# Mutating a minibinder against a PhnA domain protein

The target was a bacterial protein, the PhnA protein N-terminal proteobacterial domain-containing protein.

Target sequence: MAKGLEKYQERQAALSLLGKDLTRRAGSKCELCEASGVALRPYEVPPEEEVPTLENCVFACDTCREQLENPKRMDAGHWRCACQSVWSEVPAAQVVAARVLDRLGKEELWAREALEDVYFDEEVEEWIARKPL

Starting binder sequence: MLSPEEREAREARLRRLRRILNAEHAAVVARFKAARQTSDSAVHEALRREVRKLPHPELRRFSREEKDEVVRERARQIIERLRARAARA

Predicted starting complex, target first:
């Protein structure tokens, strides 16, 4: 209980320190759907590491984060953006987008086809597989 | 012969270059497919040409040799997928 709160607070402080670099990398837009003019916050791409880093986070709007945290409520229309972000040069964004397309591809042909077209390096492929949505 | 450290550094550069090509994929493939390629060497040369035109600012940090290596690799991947699609037709 006290350990859980203390760990949470330490993690939030570490994420806060990343905010400037994440904003710059993201160009002040959601790294998944490119929404601008909206609040952006770090999303740690699972599996969470002991220490959050720029490389294991995505800077994302509330819509994307909320749906990633509740995959049963994902709106397939919203996630058409994953067809573009799965080609991201940011590996963490590529991983998230690929996991979204994999989940939606069970029901949506466009998602399955989009995922099949992508060229993943080995590191990204391994990361995608470690924890599906 | 490269040292383990030099080999690792080179692999990191090639990984970065592959990610740049992924980010530019739609732009390259759109122009590329419109040219309608008929042979493996034509695919490779067309891809090399389109990659050369890309405006991505980081591309000038890579040598011609590094670009040629990644372009050759990507051309092979494209050809393999085109063959797989044709086999299903």
């Amino acid at each position: 209980m006290a350990k859980g709160l203390e760990k949470y607070q330490e993690r939030q402080a570490a994420l806060s320190l990343l905010g400037k670099d994440l904003t710059r990398r993201a160009g002040s837009k959601c790294e998944l759907c490119e929404a601008s003019g909206v609040a952006l916050r770090p999303y740690e791409v699972p599996p969470e590491e002991e220490v959050p880093t720029l490389e294991n986070c995505v800077f994302a709007c509330d819509t994307c984060r909320e749906q990633l945290e509740n995959p049963k409520r994902m709106d397939a229309g919203h996630w058409r953006c994953a067809c573009q972000s799965v080609w991201s040069e940011v590996p963490a964004a590529q991983v998230v987008a690929a996991r979204v397309l994999d989940r939606l591809g069970k029901e949506e042909l466009w998602a399955r086809e989009a995922l099949e077209d992508v060229y993943f390096d080995e590191e990204v492929e391994e990361w995608i597989a470690r924890k599906p949505l | 012969m490269l040292s383990p450290e030099e080999r690792e550094a080179r692999e990191a550069r090639l990984r970065r270059l592959r990610r740049i090509l992924n980010a530019e994929h739609a732009a390259v493939v759109a122009r590329f497919k419109a040219a309608r390629q008929t042979s493996d060497s034509a695919v490779h040369e067309a891809l090399r040409r389109e990659v050369r035109k890309l405006p991505h600012p980081e591309l000038r940090r890579f040598s011609r040799e590094e670009k040629d290596e990644v372009v050759r690799e990507r051309a092979r991947q494209i050809i393999e997928r085109l063959r797989a699609r044709a086999a299903r037709a």

All structures and effects on binding were computed, and none was measured experimentally.

## 1. Gln77 to Ser

With the binder's Gln77 changed to Ser, the complex was predicted to be less stable. Gln77, in helix 4, had rested against the target's Tyr119, a ring that serine may be too short to reach. The variant had no reliable placement, and the starting design remained the current lead.

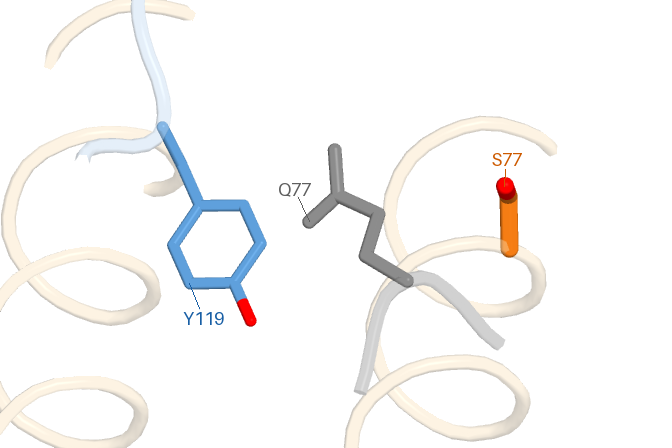
Gln77 to Ser near target Tyr119, overlaid on the earlier pose, with the old side chain gray, the new one orange and the target's residues blue. In every panel, a dashed line is a polar contact in that particular model; some don't hold up in repeat predictions, and the text doesn't count them.

## 2. Arg19 to Phe

The binder with Arg19 to Phe underperformed the current lead in the prediction. From helix 1, Arg19 had touched the target's Pro91 and formed salt bridges with its Asp121 and Glu123. An uncharged ring cannot pair with those acids, which may explain why no convincing complex emerged.

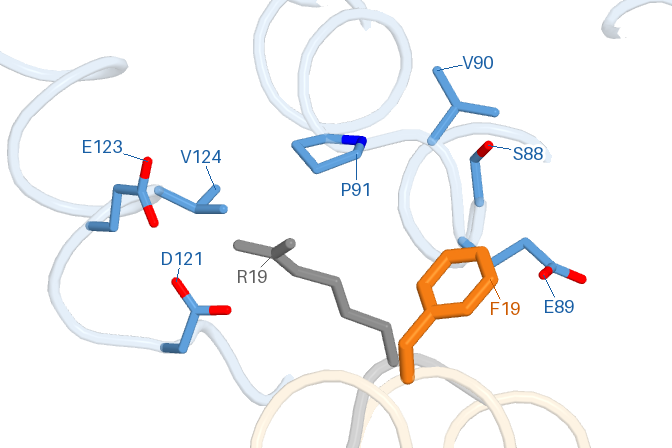
Arg19 to Phe, overlaid on the earlier pose near target Pro91, Asp121 and Glu123.

## 3. Ala23 to Gly

On this prediction, Ala23 to Gly made binding weaker. Ala23, in helix 1, had lain against the target's Glu89 and shared a backbone hydrogen bond with its Trp87. The variant's placement was uncertain, but losing the methyl group plausibly cost both packing and helix stability.

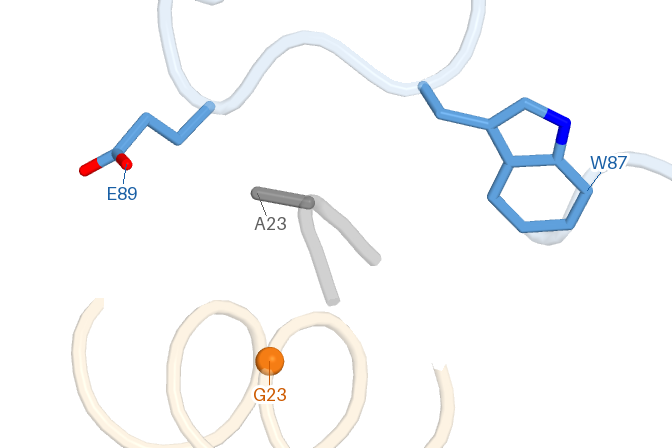
Ala23 to Gly, overlaid on the earlier pose near target Trp87 and Glu89.

## 4. Asn22 to Tyr

Next came Asn22 to Tyr, and the predicted call was reduced binding. Asn22, in helix 1, had contacted the target's Trp87 and hydrogen-bonded to the backbone of its Tyr119. A bulky ring may not fit where that small amide sat, though there was no dependable pose to check.

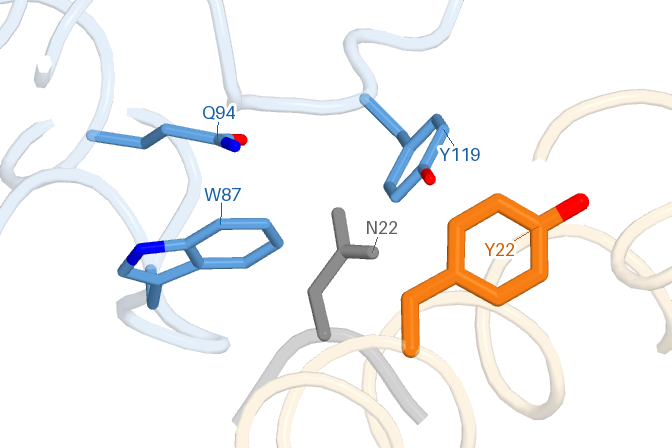
Asn22 to Tyr, overlaid on the earlier pose near target Trp87, Gln94 and Tyr119.

## 5. Ala23 to Leu

Adding Ala23 to Leu to the binder was expected to weaken binding. Branched, nonpolar leucine may have been a poor match for alanine's place beside the target's Trp87 and charged Glu89. Its own contacts could not be established.

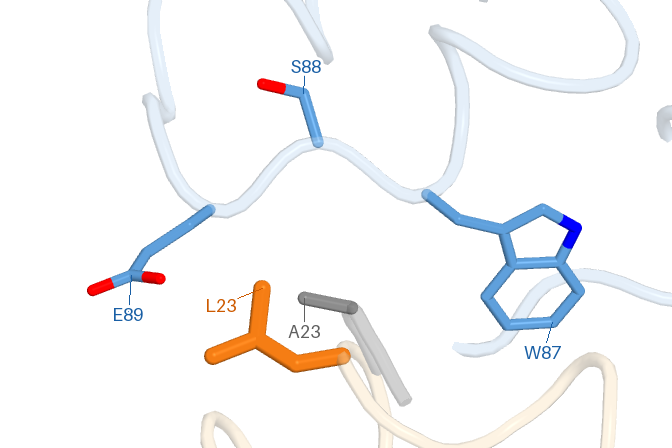
Ala23 to Leu near target Trp87, Ser88 and Glu89.

## 6. Arg19 to Leu

Once the binder acquired Arg19 to Leu, the modeled complex was less stable. No clear binding mode appeared. Leucine could in principle pack against the target's Pro91, but it offered no charge for the neighboring Asp121 and Glu123.

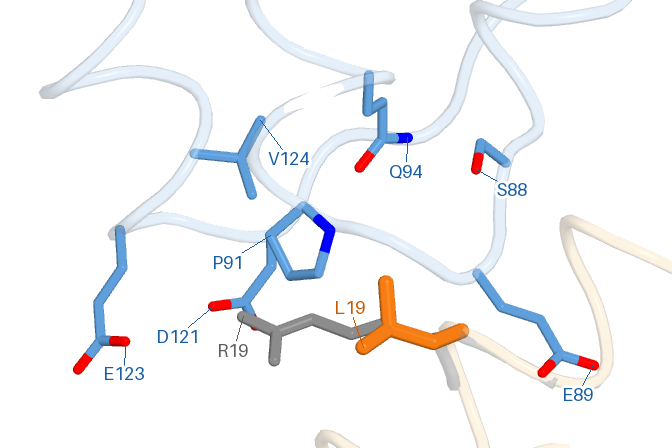
Arg19 to Leu near target Pro91, Asp121 and Glu123.

## 7. Arg19 to Lys

The variant with Arg19 to Lys was predicted to fall short of the current lead. It kept the positive charge yet found no settled position. This suggested that bridging the target's Asp121 and Glu123 also depended on arginine's reach and broad guanidinium group.

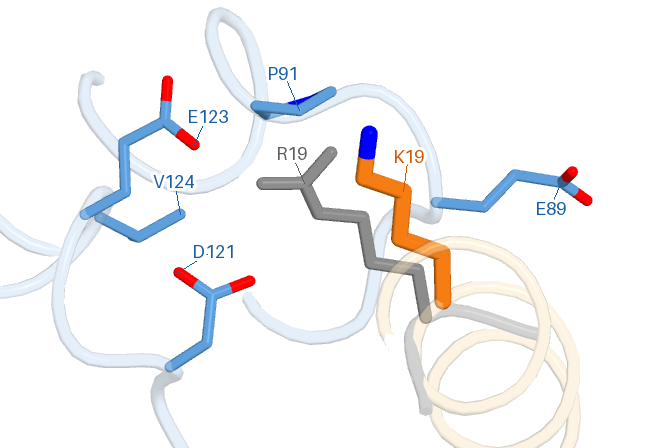
Arg19 to Lys, overlaid on the earlier pose near target Asp121 and Glu123.

## 8. Met1 to Val

As computed, Met1 to Val made binding weaker. Met1 sat in a loop at the binder's tip without lasting target contact, and the variant could not be placed reliably. The contacts did not explain this result.

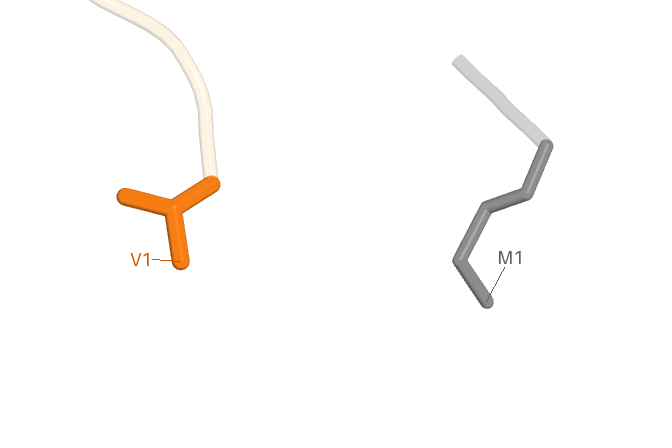
Met1 to Val, overlaid on the earlier pose, with no target residue close enough to draw.

## 9. Asn22 to Phe

For Asn22 to Phe, the prediction was reduced binding. Phenylalanine cannot reproduce asparagine's hydrogen bond to the backbone of target Tyr119 and, like tyrosine, may have crowded target Trp87. The pose was unresolved, and the starting design was still the current lead.

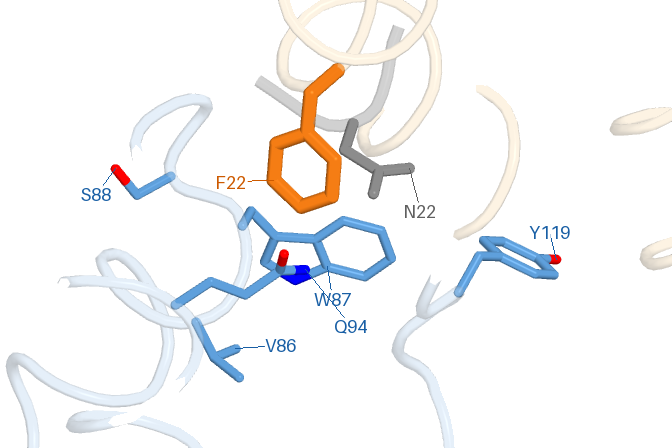
Asn22 to Phe, overlaid on the earlier pose near target Trp87 and Tyr119.

## 10. Arg81 to Asn

Introducing Arg81 to Asn was expected to make binding much tighter. Arg81, in helix 4, had hydrogen-bonded to the backbone of the target's Asp117 and Val118 and leaned on its Tyr119. Asn81 only grazed target Glu116.

The benefit seemed to come from a rearrangement along helix 1. Binder Ala26 now met target Trp87, while binder Val29 packed against target Asp117 and binder Lys33 formed a salt bridge with it. In exchange, the binder's Asn22, Ala23 and His25 lost their respective links to the target's Tyr119, Glu89 and Trp87. This variant became the current lead.

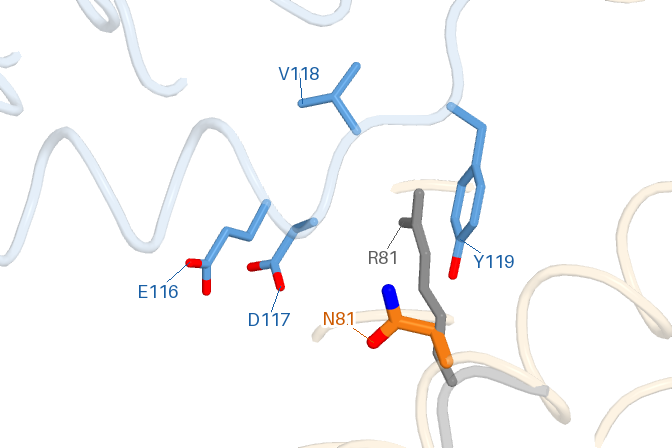
Arg81 to Asn near target Glu116, Asp117, Val118 and Tyr119.

## 11. Glu66 to Asp

With Glu66 changed to Asp, the complex was predicted to be far less stable. Glu66, in the binder's helix 4, had no persistent target contact, and the variant gave no trustworthy pose. Aspartate suits helices less well than glutamate, but the contacts offered no explanation.

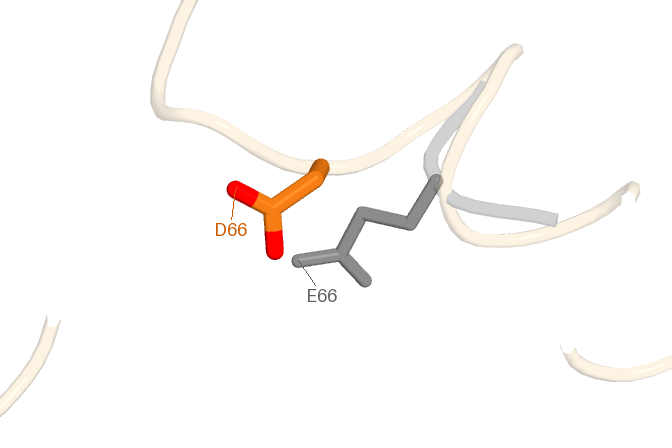
Glu66 to Asp, overlaid on the earlier pose, with no target residue close enough to draw.

## 12. Lys67 to Ile, Asn81 to Arg and Ala86 to Arg

The binder with Lys67 to Ile, Asn81 to Arg and Ala86 to Arg, all in helix 4, fell far behind the current lead in predicted binding. Arg81 regained its hydrogen bonds to the backbone of target Asp117 and Val118. Helix 1 returned to its original contacts, giving up those made by Ala26, Val29 and Lys33. Binder positions 67 and 86 had no steady contact before or after, so Arg81 was the likeliest cause, although this variant did not isolate it.

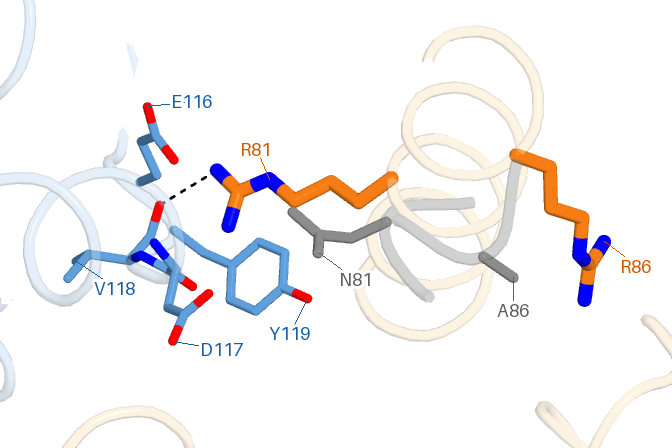
Asn81 to Arg and Ala86 to Arg, with target Asp117, Val118 and Tyr119.

## 13. Ala23 to Arg

On this prediction, Ala23 to Arg made binding stronger. In the current lead, Ala23 had only brushed the target's Trp87. Arg23 packed against that residue and reached target Glu34 for a salt bridge. Elsewhere, binder Asn81 gained a hydrogen bond to target Tyr119, and binder Arg85 lost a salt bridge to target Glu116.

A long chain with a charged tip probably offered what glycine and leucine could not, though those had been tried in the starting design. The mutation was carried forward alongside Asn81.

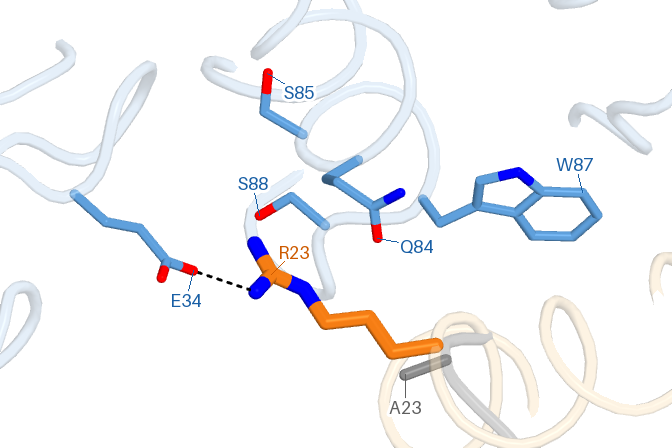
Ala23 to Arg near target Glu34, Gln84 and Trp87.

## 14. Arg19 to Asp, Gln77 to Met and Arg85 to Lys

Arg19 to Asp, Gln77 to Met and Arg85 to Lys came together, and the predicted call was sharply reduced binding. Arg19 had paired with the target's Asp121 and Glu123, which would be expected to repel aspartate. Gln77 had engaged target Tyr119, while Arg85 had only skimmed target Glu116 and Asp117. Charge reversal was a plausible cause, but the variant had no secure pose and the mutations could not be separated.

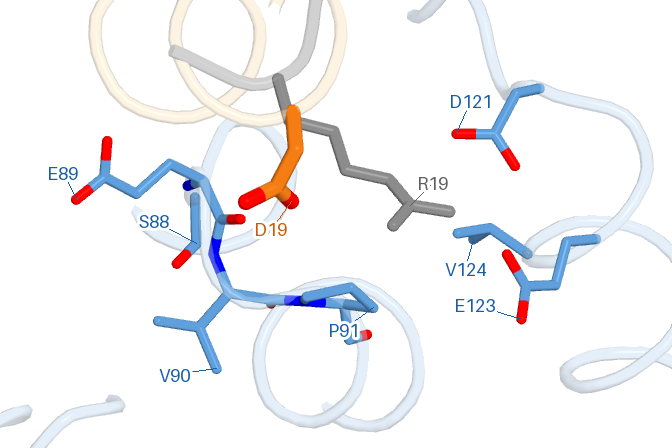
Arg19 to Asp, overlaid on the earlier pose near target Glu89, Asp121 and Glu123.

## 15. His25 to Phe, Ala26 to Gly and Asn81 to Arg

Adding His25 to Phe, Ala26 to Gly and Asn81 to Arg was expected to tighten binding. In helix 1, Phe25 packed against the target's Trp87, where His25 had made no steady contact, and Gly26 kept only a trace of alanine's contact with it. Arg81 lost asparagine's hydrogen bond to target Tyr119 but still lay against it, and bonded to the backbone of target Glu116 and Asp117. The backbone of binder Ile78 gained a hydrogen bond to that same tyrosine.

This time the binder's Val29 and Lys33 stayed engaged despite Arg81, suggesting that the effect of position 81 depended on the rest of the interface. No single mutation could be credited, and all three passed into the current lead.

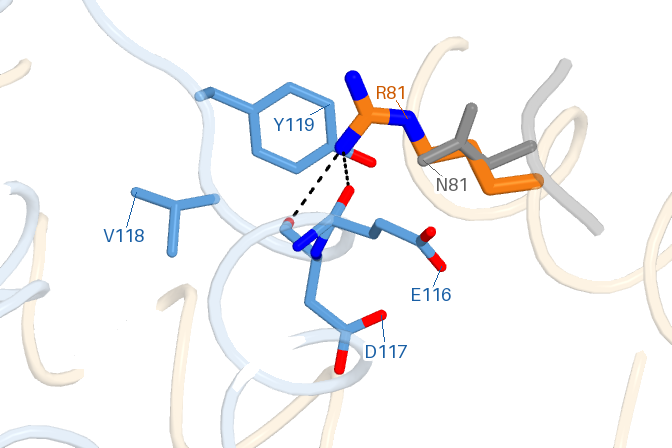
Asn81 to Arg near target Glu116, Asp117 and Tyr119.

## 16. Arg23 to His, Gly26 to Phe and Gln77 to Trp

When the binder acquired Arg23 to His, Gly26 to Phe and Gln77 to Trp, the modeled complex was far less stable. His23 and Phe26 both contacted the target's Trp87, but Arg23's hydrogen bonds to the backbone of target Gln84 and Trp87 were gone. Trp77 touched target Tyr119 without the earlier hydrogen bond. Binder Ile78 lost its hold on that tyrosine, and binder Lys33 stopped packing against target Asp117. Together, the rings seemed to disrupt a close fit, and they were not kept.

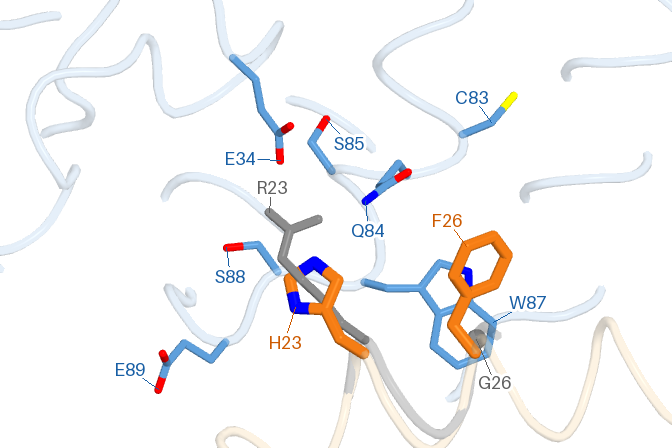
Arg23 to His and Gly26 to Phe near target Glu34, Gln84 and Trp87.

## 17. Val29 to Asn, Arg74 to Gln and Arg81 to Pro

As computed, Val29 to Asn, Arg74 to Gln and Arg81 to Pro made binding much weaker. Val29 had rested on the target's Asp117, and both arginines on its Tyr119. Proline cannot replace Arg81's hydrogen bonds and may have distorted helix 4. With no credible pose, each mutation's share remained unknown.

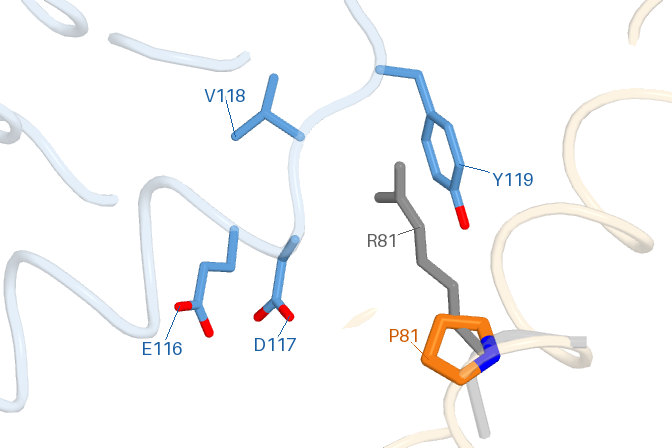
Arg81 to Pro, overlaid on the earlier pose near target Glu116, Asp117 and Tyr119.

## 18. Asn22 to Trp

On this prediction, Asn22 to Trp made binding far weaker. In the current lead, Asn22 lay against the target's Trp87 and hydrogen-bonded to the backbone of its Ser88. As with the other aromatic residues tried here, no definite pose emerged, probably because the space suited a small polar group. The mutation was dropped.

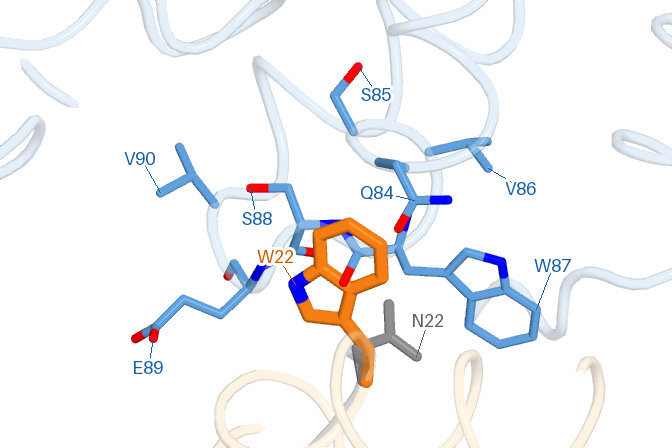
Asn22 to Trp, overlaid on the earlier pose near target Trp87 and Ser88.

## What the target wants from a binder

The best design was variant 15, predicted to bind far better than the start. Its net mutations were Ala23 to Arg, His25 to Phe and Ala26 to Gly.

Final sequence: MLSPEEREAREARLRRLRRILNREFGAVVARFKAARQTSDSAVHEALRREVRKLPHPELRRFSREEKDEVVRERARQIIERLRARAARA

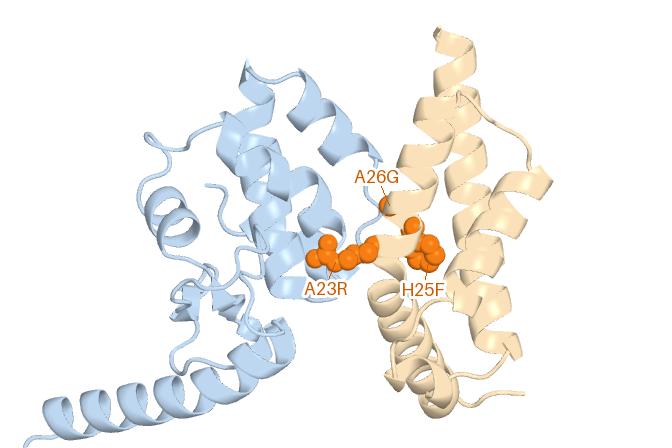
The whole final complex, with the target pale blue, the binder pale orange and side chains that differ from the start as orange spheres.

The predictions favored positive side chains facing the target's acids: binder Arg16 at Glu89, Arg19 at Asp121 and Glu123, and Lys33 and Arg85 at Asp117. At position 19, even lysine was no substitute. Around the target's Trp87, they favored a small polar Asn22, a long Arg23 and an aromatic Phe25, the last tested only with Gly26 beside it. The target's Tyr119 was held by the binder's Arg74, Gln77, Ile78 and Arg81, although asparagine did far better at position 81 with the original helix 1.

The predictions argued against replacing binder Arg19, putting aromatic rings at 22, using glycine or leucine at 23, or shortening Gln77 to serine. Bulky rings at 26 and 77 and proline at 81 were also disfavored, though only in combination with other mutations.